User: What is the target, and where does the binder sit on it?

The target sequence: MSEVAPGTWVLHDSSWGGAQIVVQHTDPLVVFRCKLFDLPDLEASNEAALFRKMLQLNGSDMVQGAYALEDSAVVVVEVLQSENLDENEFLAAVDSLTLAIVEHHDVLSELLS

The starting binder: MTVKERLEARLEEIKASPEKFEENKRKLKSLMKEIFEESDDAEDLKSLLDAQRTLNVYEGFIKSGAFEAYAAQ

Predicted structure:
Amino acid sequence: MSEVAPGTWVLHDSSWGGAQIVVQHTDPLVVFRCKLFDLPDLEASNEAALFRKMLQLNGSDMVQGAYALEDSAVVVVEVLQSENLDENEFLAAVDSLTLAIVEHHDVLSELLS
Amino acid sequence: MTVKERLEARLEEIKASPEKFEENKRKLKSLMKEIFEESDDAEDLKSLLDAQRTLNVYEGFIKSGAFEAYAAQ
């Protein structure tokens, strides 16, 4: 883990295939963000299928981290409150993003083809 | 009104009345479910992803007690 700017850290793990988790602490929030891949040009029906799968993975009513779009990239974002954030909550957020990086990436990537 | 405009209106209602957050979150979620079930349009589904991300940020600020400072920007 390295601090690349005040309040911003980059996490790295060899199991993430080059992906990095950026953690930004700006009171009252700590935001975890990871870019998974850039969107290729997709036909509209394939693009809709991808977005529908992302919405399904997010769950309709749960705040557990969320797949999102930033410009032309698929990202995963998790937002925590900074007040009383402890090591267990921090590690749980990293584990949640790790699942998105390692296990859900393949599901989403298959819809790109 | 487009799907994007309908979602933005619900998000503005949340921003305007954070004391009613749970009620307004429920109304936004109900609209999102309706759109999710009725639309196969990629732009509509993208608008749902965008609305969900914005909702998560608003919820974080509101539950922390800092939303008024955030909303004043």
């Amino acid at each position: 883990m390295s601090e690349v700017a005040p309040g911003t850290w980059v996490l790295h793990d060899s199991s993430w295939g080059g992906a990095q988790i950026v953690v930004q602490h700006t009171d009252p929030l700590v935001v975890f963000r990871c870019k998974l891949f850039d969107l290729p040009d997709l036909e509209a029906s394939n693009e809709a299928a991808l977005f529908r799968k992302m919405l399904q993975l997010n769950g309709s009513d749960m705040v557990q981290g969320a797949y999102a779009l930033e410009d032309s990239a698929v990202v995963v974002v998790e937002v925590l409150q900074s007040e009383n954030l402890d090591e267990n909550e921090f590690l749980a957020a990293v584990d949640s993003l790790t699942l998105a990086i390692v296990e859900h990436h393949d599901v989403l990537s298959e819809l790109l083809s | 009104m487009t799907v994007k405009e309908r979602l933005e209106a619900r998000l503005e209602e949340i921003k305007a009345s954070p004391e009613k957050f749970e009620e307004n979150k429920r109304k936004l979620k109900s609209l999102m479910k309706e759109i999710f079930e009725e639309s196969d349009d990629a732009e509509d589904l993208k608008s749902l992803l965008d609305a969900q991300r914005t909702l998560n940020v608003y919820e974080g600020f509101i539950k922390s007690g800092a939303f008024e400072a955030y909303a004043a920007q």

Expert: The target is a YbjN domain-containing protein from Myxococcia. Its site combines a helix bearing Phe51, Arg52 and Leu55, neighboring strands, and a loop at Pro28. The 73-residue minibinder meets it mainly through helix 3, helped by helix 2 and the loop between them. All structures and outcomes here are computed predictions, untested by experiment.

User: The first step gives the binder glutamate in place of Asp40 and lysine in place of Leu49. What happens?

Expert: The pair is computed to be strongly unfavorable. Loop residue Asp40 ordinarily forms a salt bridge with target Arg52, while Leu49, in helix 3, nestles among target Phe51, Met54, Leu55 and Leu69. The variant cannot be placed reliably, so the cost of burying lysine's charge is only an inference. The starting design remains the current lead.

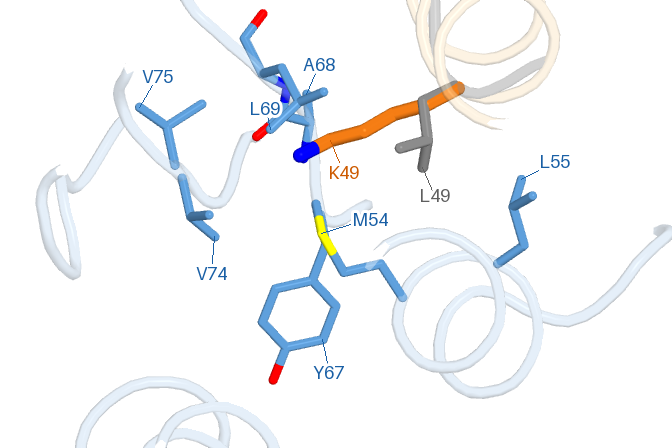
Lysine in place of Leu49, overlaid on the earlier pose, with the old side chain gray, the new one orange, and target residues including Met54, Leu55 and Leu69 blue. These views use one predicted model apiece and draw its polar contacts as dashes; a bond that most other predictions lack is treated as absent in the text.

User: What about asparagine in place of Arg53 and leucine in place of Phe61?

Expert: This step is computed to be favorable and becomes the current lead. In helix 3, Arg53 pairs with target Glu70 but lies near positive target Arg33; asparagine instead rests against target Ala68. Leucine keeps phenylalanine's contacts with target Pro28 and Leu29. Relief of charge repulsion may help, though neither mutation is tested alone.

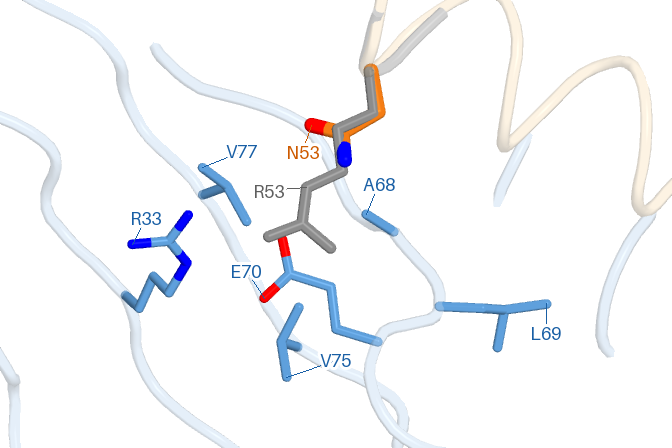
Asparagine in place of Arg53, near target Arg33, Ala68 and Glu70.

User: And tyrosine in place of Leu45?

Expert: It is computed to be neutral, so leucine stays. Both side chains reach from helix 3 to target Ala48, Phe51, Arg52 and Leu55. Tyrosine adds a hydrogen bond to Arg52, but binder Ser39 and Asp40 lose their bonds to that residue, perhaps an even trade.

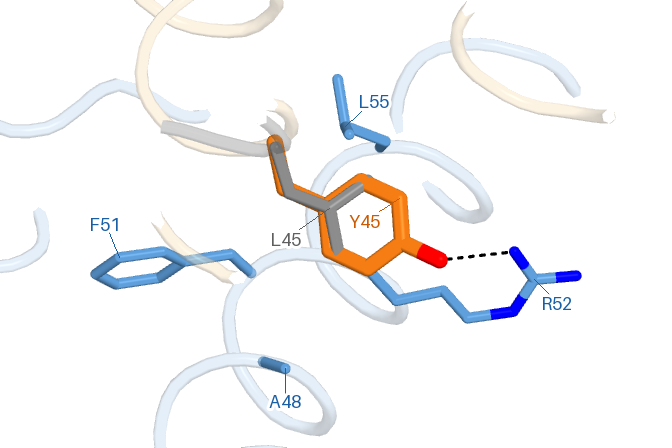
Tyrosine in place of Leu45, with target Ala48, Phe51, Arg52 and Leu55.

User: How do tyrosine in place of Leu48 and threonine in place of Ser64 fare?

Expert: They are computed to be unfavorable and are dropped. These helix 3 positions keep their partners, target Leu55 for the first and target Pro28 and Gln81 for the second. Binder Asn53 even gains a hydrogen bond to target Glu70, so the contacts don't explain the decline.

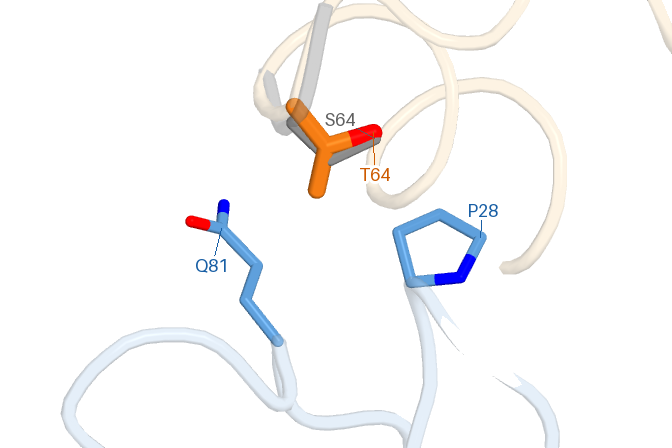
Threonine in place of Ser64, beside target Pro28 and Gln81.

User: What comes of isoleucine in place of Val57 and tryptophan in place of Tyr58?

Expert: The computed result is favorable, and both join the current lead. Neither original helix 3 residue consistently reaches the target. The longer isoleucine grazes target Leu29, Val31 and Val79, possibly covering a hydrophobic patch on the strands. Tryptophan makes no lasting contact, and binder Asn53 gains a hydrogen bond to target Glu70. The credit cannot be divided.

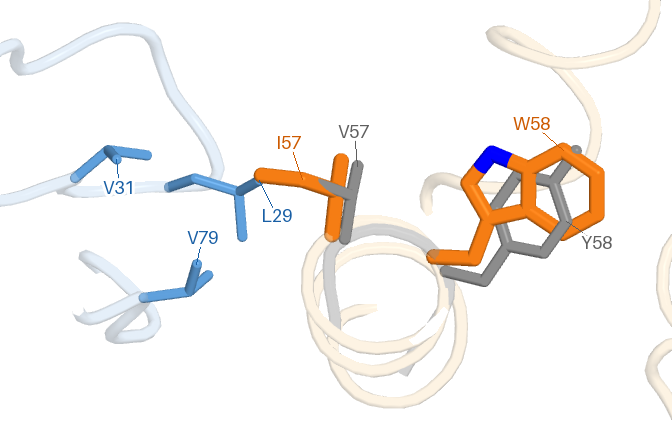
Isoleucine in place of Val57 and tryptophan in place of Tyr58, with target Leu29, Val31 and Val79.

User: Next, tyrosine in place of Asp40 and isoleucine in place of Ala42?

Expert: Together they are computed to be unfavorable, and neither is kept. Tyrosine leans on target Arg52 but cannot form aspartate's salt bridge. Isoleucine, early in helix 3, adds target Ala44 to alanine's contacts with target Glu47, Ala48 and Phe51. The extra packing may not repay the lost charge pair.

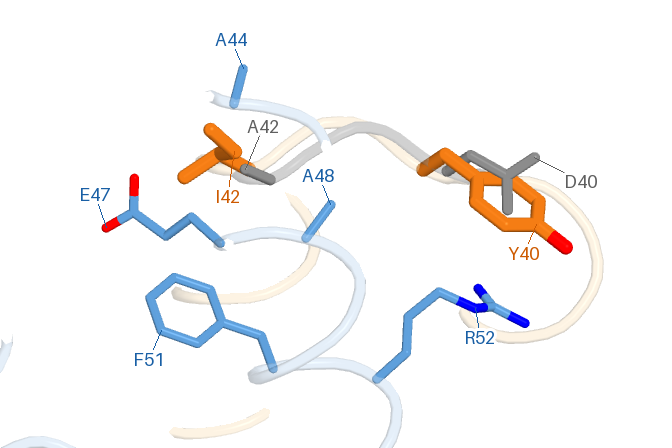
Isoleucine in place of Ala42 and tyrosine in place of Asp40, near target Ala44, Glu47 and Arg52.

User: What does glutamate in place of the binder's Gln52 do?

Expert: It is computed to make little difference and is not adopted. Glutamine has no stable partner here, whereas glutamate hydrogen-bonds from helix 3 to target Asn58. The cost of stripping water from a charged group may cancel that gain.

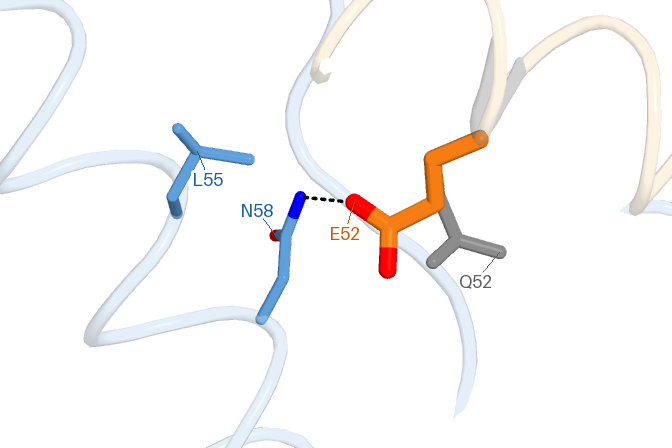
Glutamate in place of Gln52, beside target Leu55 and Asn58.

User: And tyrosine in place of Phe36 with isoleucine in place of Leu45?

Expert: That combination is computed to be unfavorable, so the current lead stands. In helix 2, tyrosine retains phenylalanine's contacts with target Arg52 and Leu55, but hydrogen-bonds to target Gln56 instead of packing against it. Isoleucine loses target Ala48 and Leu55, and more distant contacts shift too. Poorer coverage of the target helix is one possible cause.

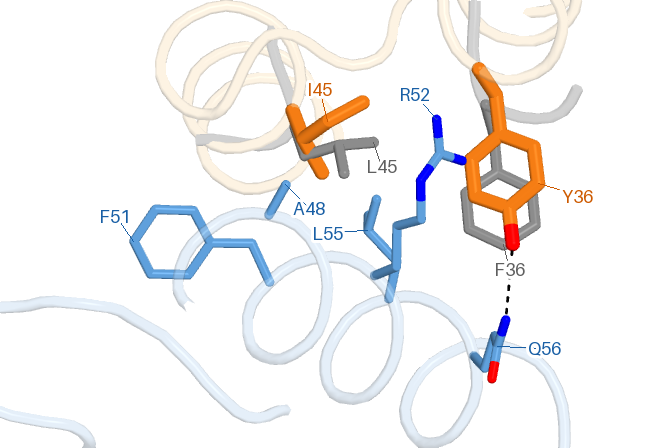
Isoleucine in place of Leu45 and tyrosine in place of Phe36, with target Arg52, Leu55 and Gln56.

User: How about leucine in place of Ala42 and lysine in place of Leu45?

Expert: This step is computed to be strongly unfavorable and is discarded. Both positions keep their neighbors, yet binder Phe36, Ser39 and Asp40 all lose their polar bonds to target Arg52. Lysine's positive charge plausibly disturbs that arginine, although leucine may contribute.

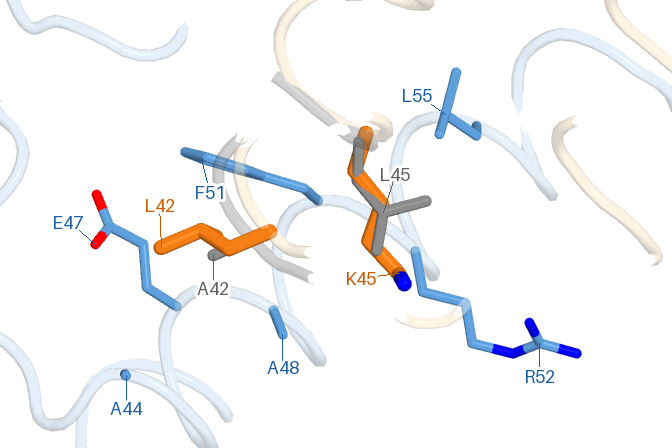
Lysine in place of Leu45 and leucine in place of Ala42, near target Glu47, Phe51 and Arg52.

User: What about serine in place of Asn53?

Expert: The computed effect is neutral, and asparagine stays. The shorter serine only brushes target Ala68 and loses the hydrogen bond to target Glu70. A new bond from binder Gln52 to target Asn58 may compensate.

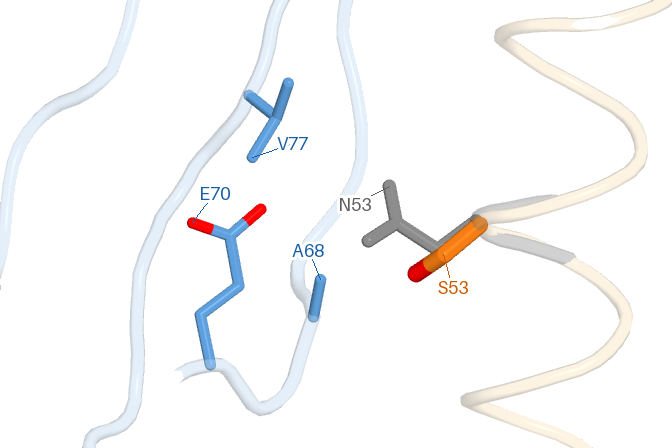
Serine in place of Asn53, with target Ala68, Glu70 and Val77.

User: And alanine in place of Val3?

Expert: Essentially no change is computed, so valine remains. This helix 1 position has no persistent target contact with either side chain.

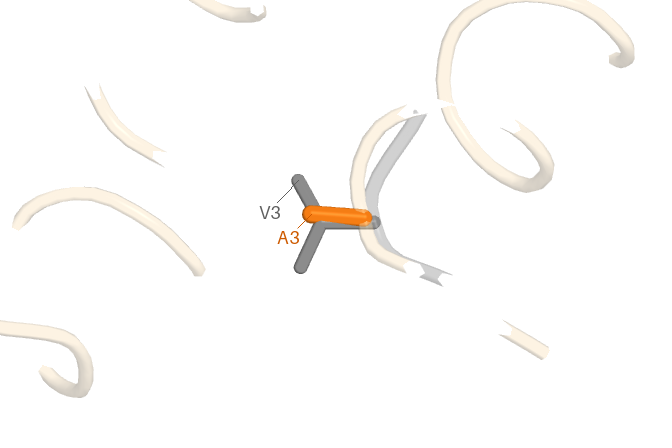
Alanine in place of Val3, with no target residue close enough to draw.

User: What follows from aspartate in place of both Ala42 and Leu61?

Expert: The pair is computed to be strongly unfavorable and is left behind. Binder Asp42 brings a negative charge next to target Glu47, while binder Asp61 scarcely reaches target Pro28 and Leu29, which leucine covers. Repulsion and lost hydrophobic packing could both matter.

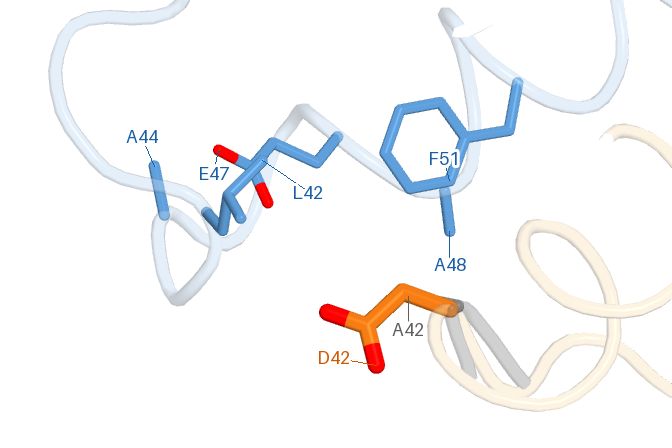
Aspartate in place of Ala42, near target Glu47, Ala48 and Phe51.

User: Next, isoleucine in place of Asp40 and phenylalanine in place of Leu49?

Expert: These are computed to be highly unfavorable, and neither carries forward. Isoleucine gives up the salt bridge to target Arg52. Phenylalanine adds target Tyr67 to leucine's contacts, but binder Asn53 loses target Ala68 and Glu70. The ring may be too bulky, though its effect is not isolated.

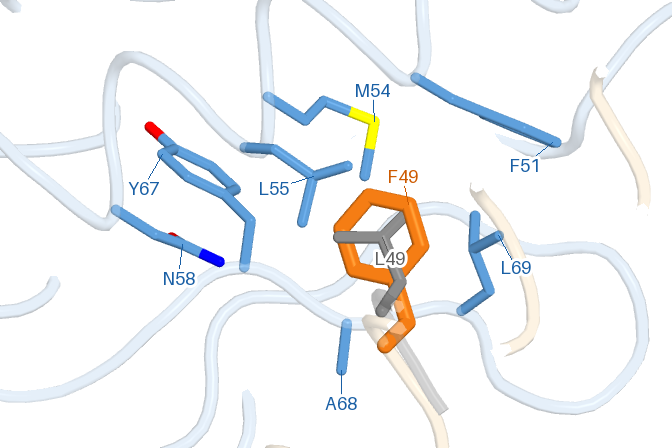
Phenylalanine in place of Leu49, among target Phe51, Met54, Leu55 and Tyr67.

User: How does isoleucine in place of Leu49 compare with the current lead?

Expert: It is computed to be about equal, so leucine stays. Isoleucine keeps target Phe51, Met54, Leu55 and Leu69 and adds Ala68, suggesting that this pocket accepts another aliphatic side chain of the same size.

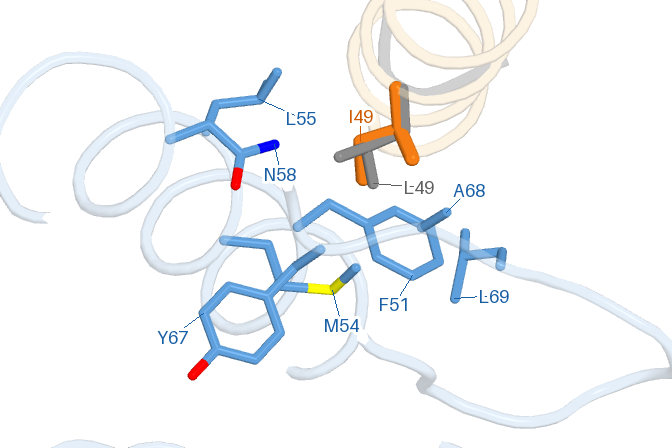
Isoleucine in place of Leu49, among target Phe51, Leu55, Ala68 and Leu69.

User: And glutamine in place of Ser39 with asparagine in place of Leu49?

Expert: The computed outcome is strongly unfavorable, and both are dropped. In the binder's loop, glutamine preserves the backbone hydrogen bond with target Arg52. Asparagine exchanges leucine's hydrophobic packing for a hydrogen bond to the backbone of target Tyr67, probably a poor bargain in a nonpolar pocket.

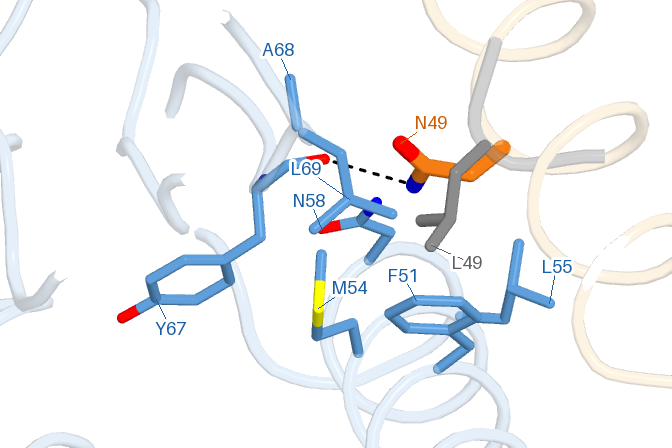
Asparagine in place of Leu49, near target Phe51, Leu55 and Tyr67.

User: What does valine in place of Leu45 do?

Expert: This mutation is computed to be unfavorable and is not kept. Valine still meets target Phe51 and Arg52 but misses target Ala48 and Leu55, and binder Ala42 loses Phe51. Since isoleucine misses the same two residues and tyrosine does not, reach and shape seem to matter.

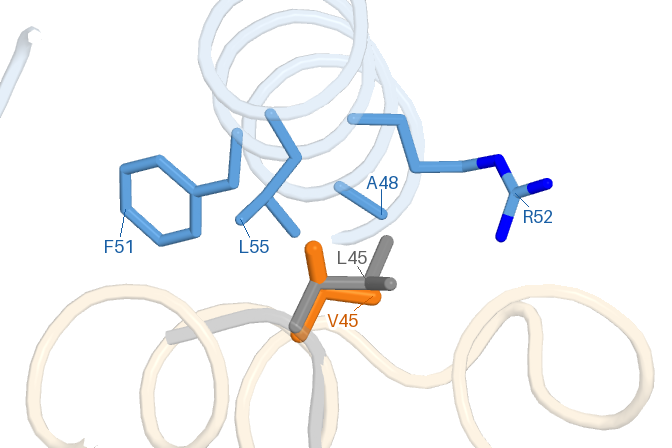
Valine in place of Leu45, with target Ala48, Phe51, Arg52 and Leu55.

User: How about valine in place of Asp40 and leucine in place of Ser64?

Expert: They are computed to be unfavorable, leaving the current lead unchanged. Valine only skims target Ala48 and Arg52, while leucine adds target Gln81 to serine's contact with target Pro28. The missing salt bridge may outweigh that addition.

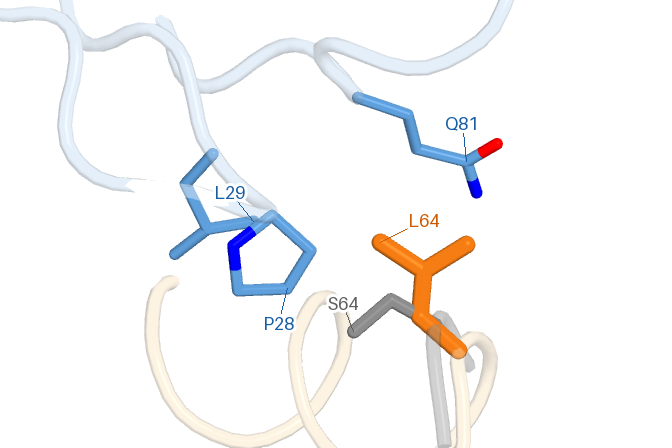
Leucine in place of Ser64, beside target Pro28, Leu29 and Gln81.

User: And tyrosine in place of Ile62?

Expert: It is computed to be favorable and enters the current lead. Neither side chain at this helix 3 position holds a target contact, but binder Gln52 now packs against and hydrogen-bonds to target Asn58. That bond also appears in unfavorable variants, so the contacts leave the benefit unexplained.

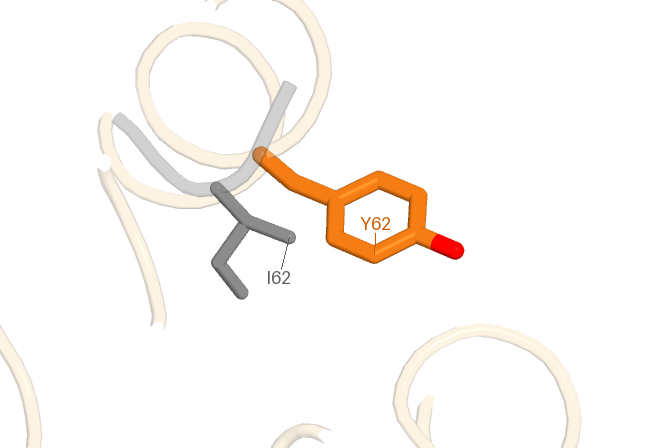
Tyrosine in place of Ile62, with no target residue near enough to show.

User: What about tyrosine in place of Leu49 and serine in place of Leu61?

Expert: This step is computed to be strongly unfavorable and is discarded. No dependable binding arrangement emerges. Tyrosine may crowd leucine's pocket around target Phe51 and Leu55, while small, polar serine may leave target Pro28 and Leu29 uncovered.

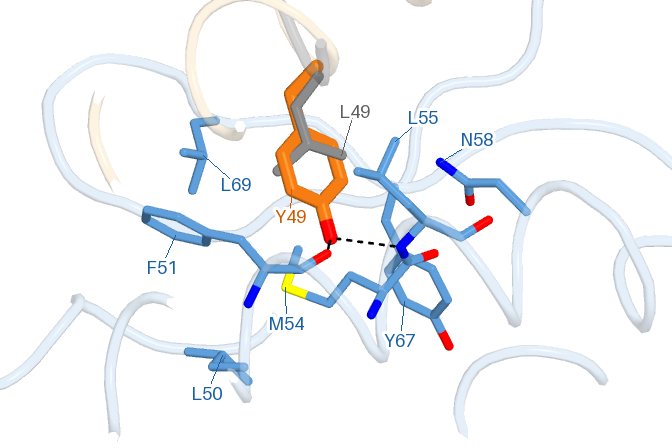
Tyrosine in place of Leu49, with target Phe51, Met54, Leu55 and Leu69.

User: Which design comes out best overall?

Expert: The best design is: MTVKERLEARLEEIKASPEKFEENKRKLKSLMKEIFEESDDAEDLKSLLDAQNTLNIWEGLYKSGAFEAYAAQ

It carries Asn53, Ile57, Trp58, Leu61 and Tyr62, and is computed to be far more favorable than the start, with a confidently predicted interface.

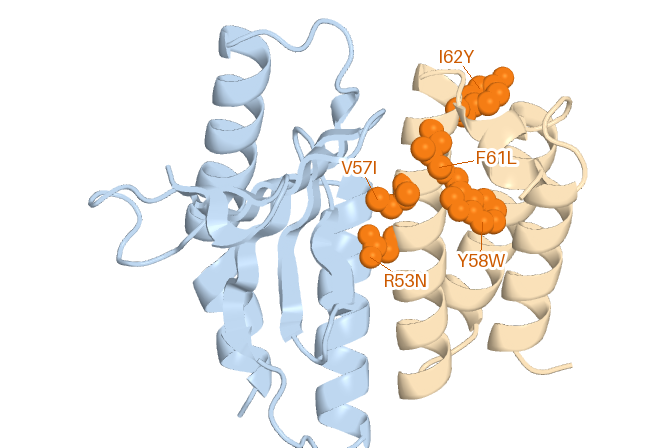
The final complex, with the target pale blue, the binder pale orange, and side chains that differ from the start as orange spheres.

User: What does this target want from a binder?

Expert: The predictions favor a hydrophobic center over target Phe51 and Leu55. Binder position 49 suits leucine or isoleucine, and position 45 suits leucine or tyrosine, flanked by binder Phe36, Leu48 and a small Ala42.

At one end, they favor keeping binder Asp40 paired with target Arg52. At the other, they favor nonpolar side chains at binder positions 57 and 61 near target Leu29, with aromatic residues at 58 and 62 that make no steady contact themselves. Between the ends, small neutral polar residues suit binder position 53, near target Arg33 and Glu70.

The predictions argue against valine at binder position 45. They also disfavor charged, polar or aromatic residues at 49, lysine or isoleucine at 45, aspartate at 42, polar residues at 61 and replacing Asp40, although these warnings all rest on paired mutations. An added hydrogen bond or contact is not by itself enough to improve predicted binding.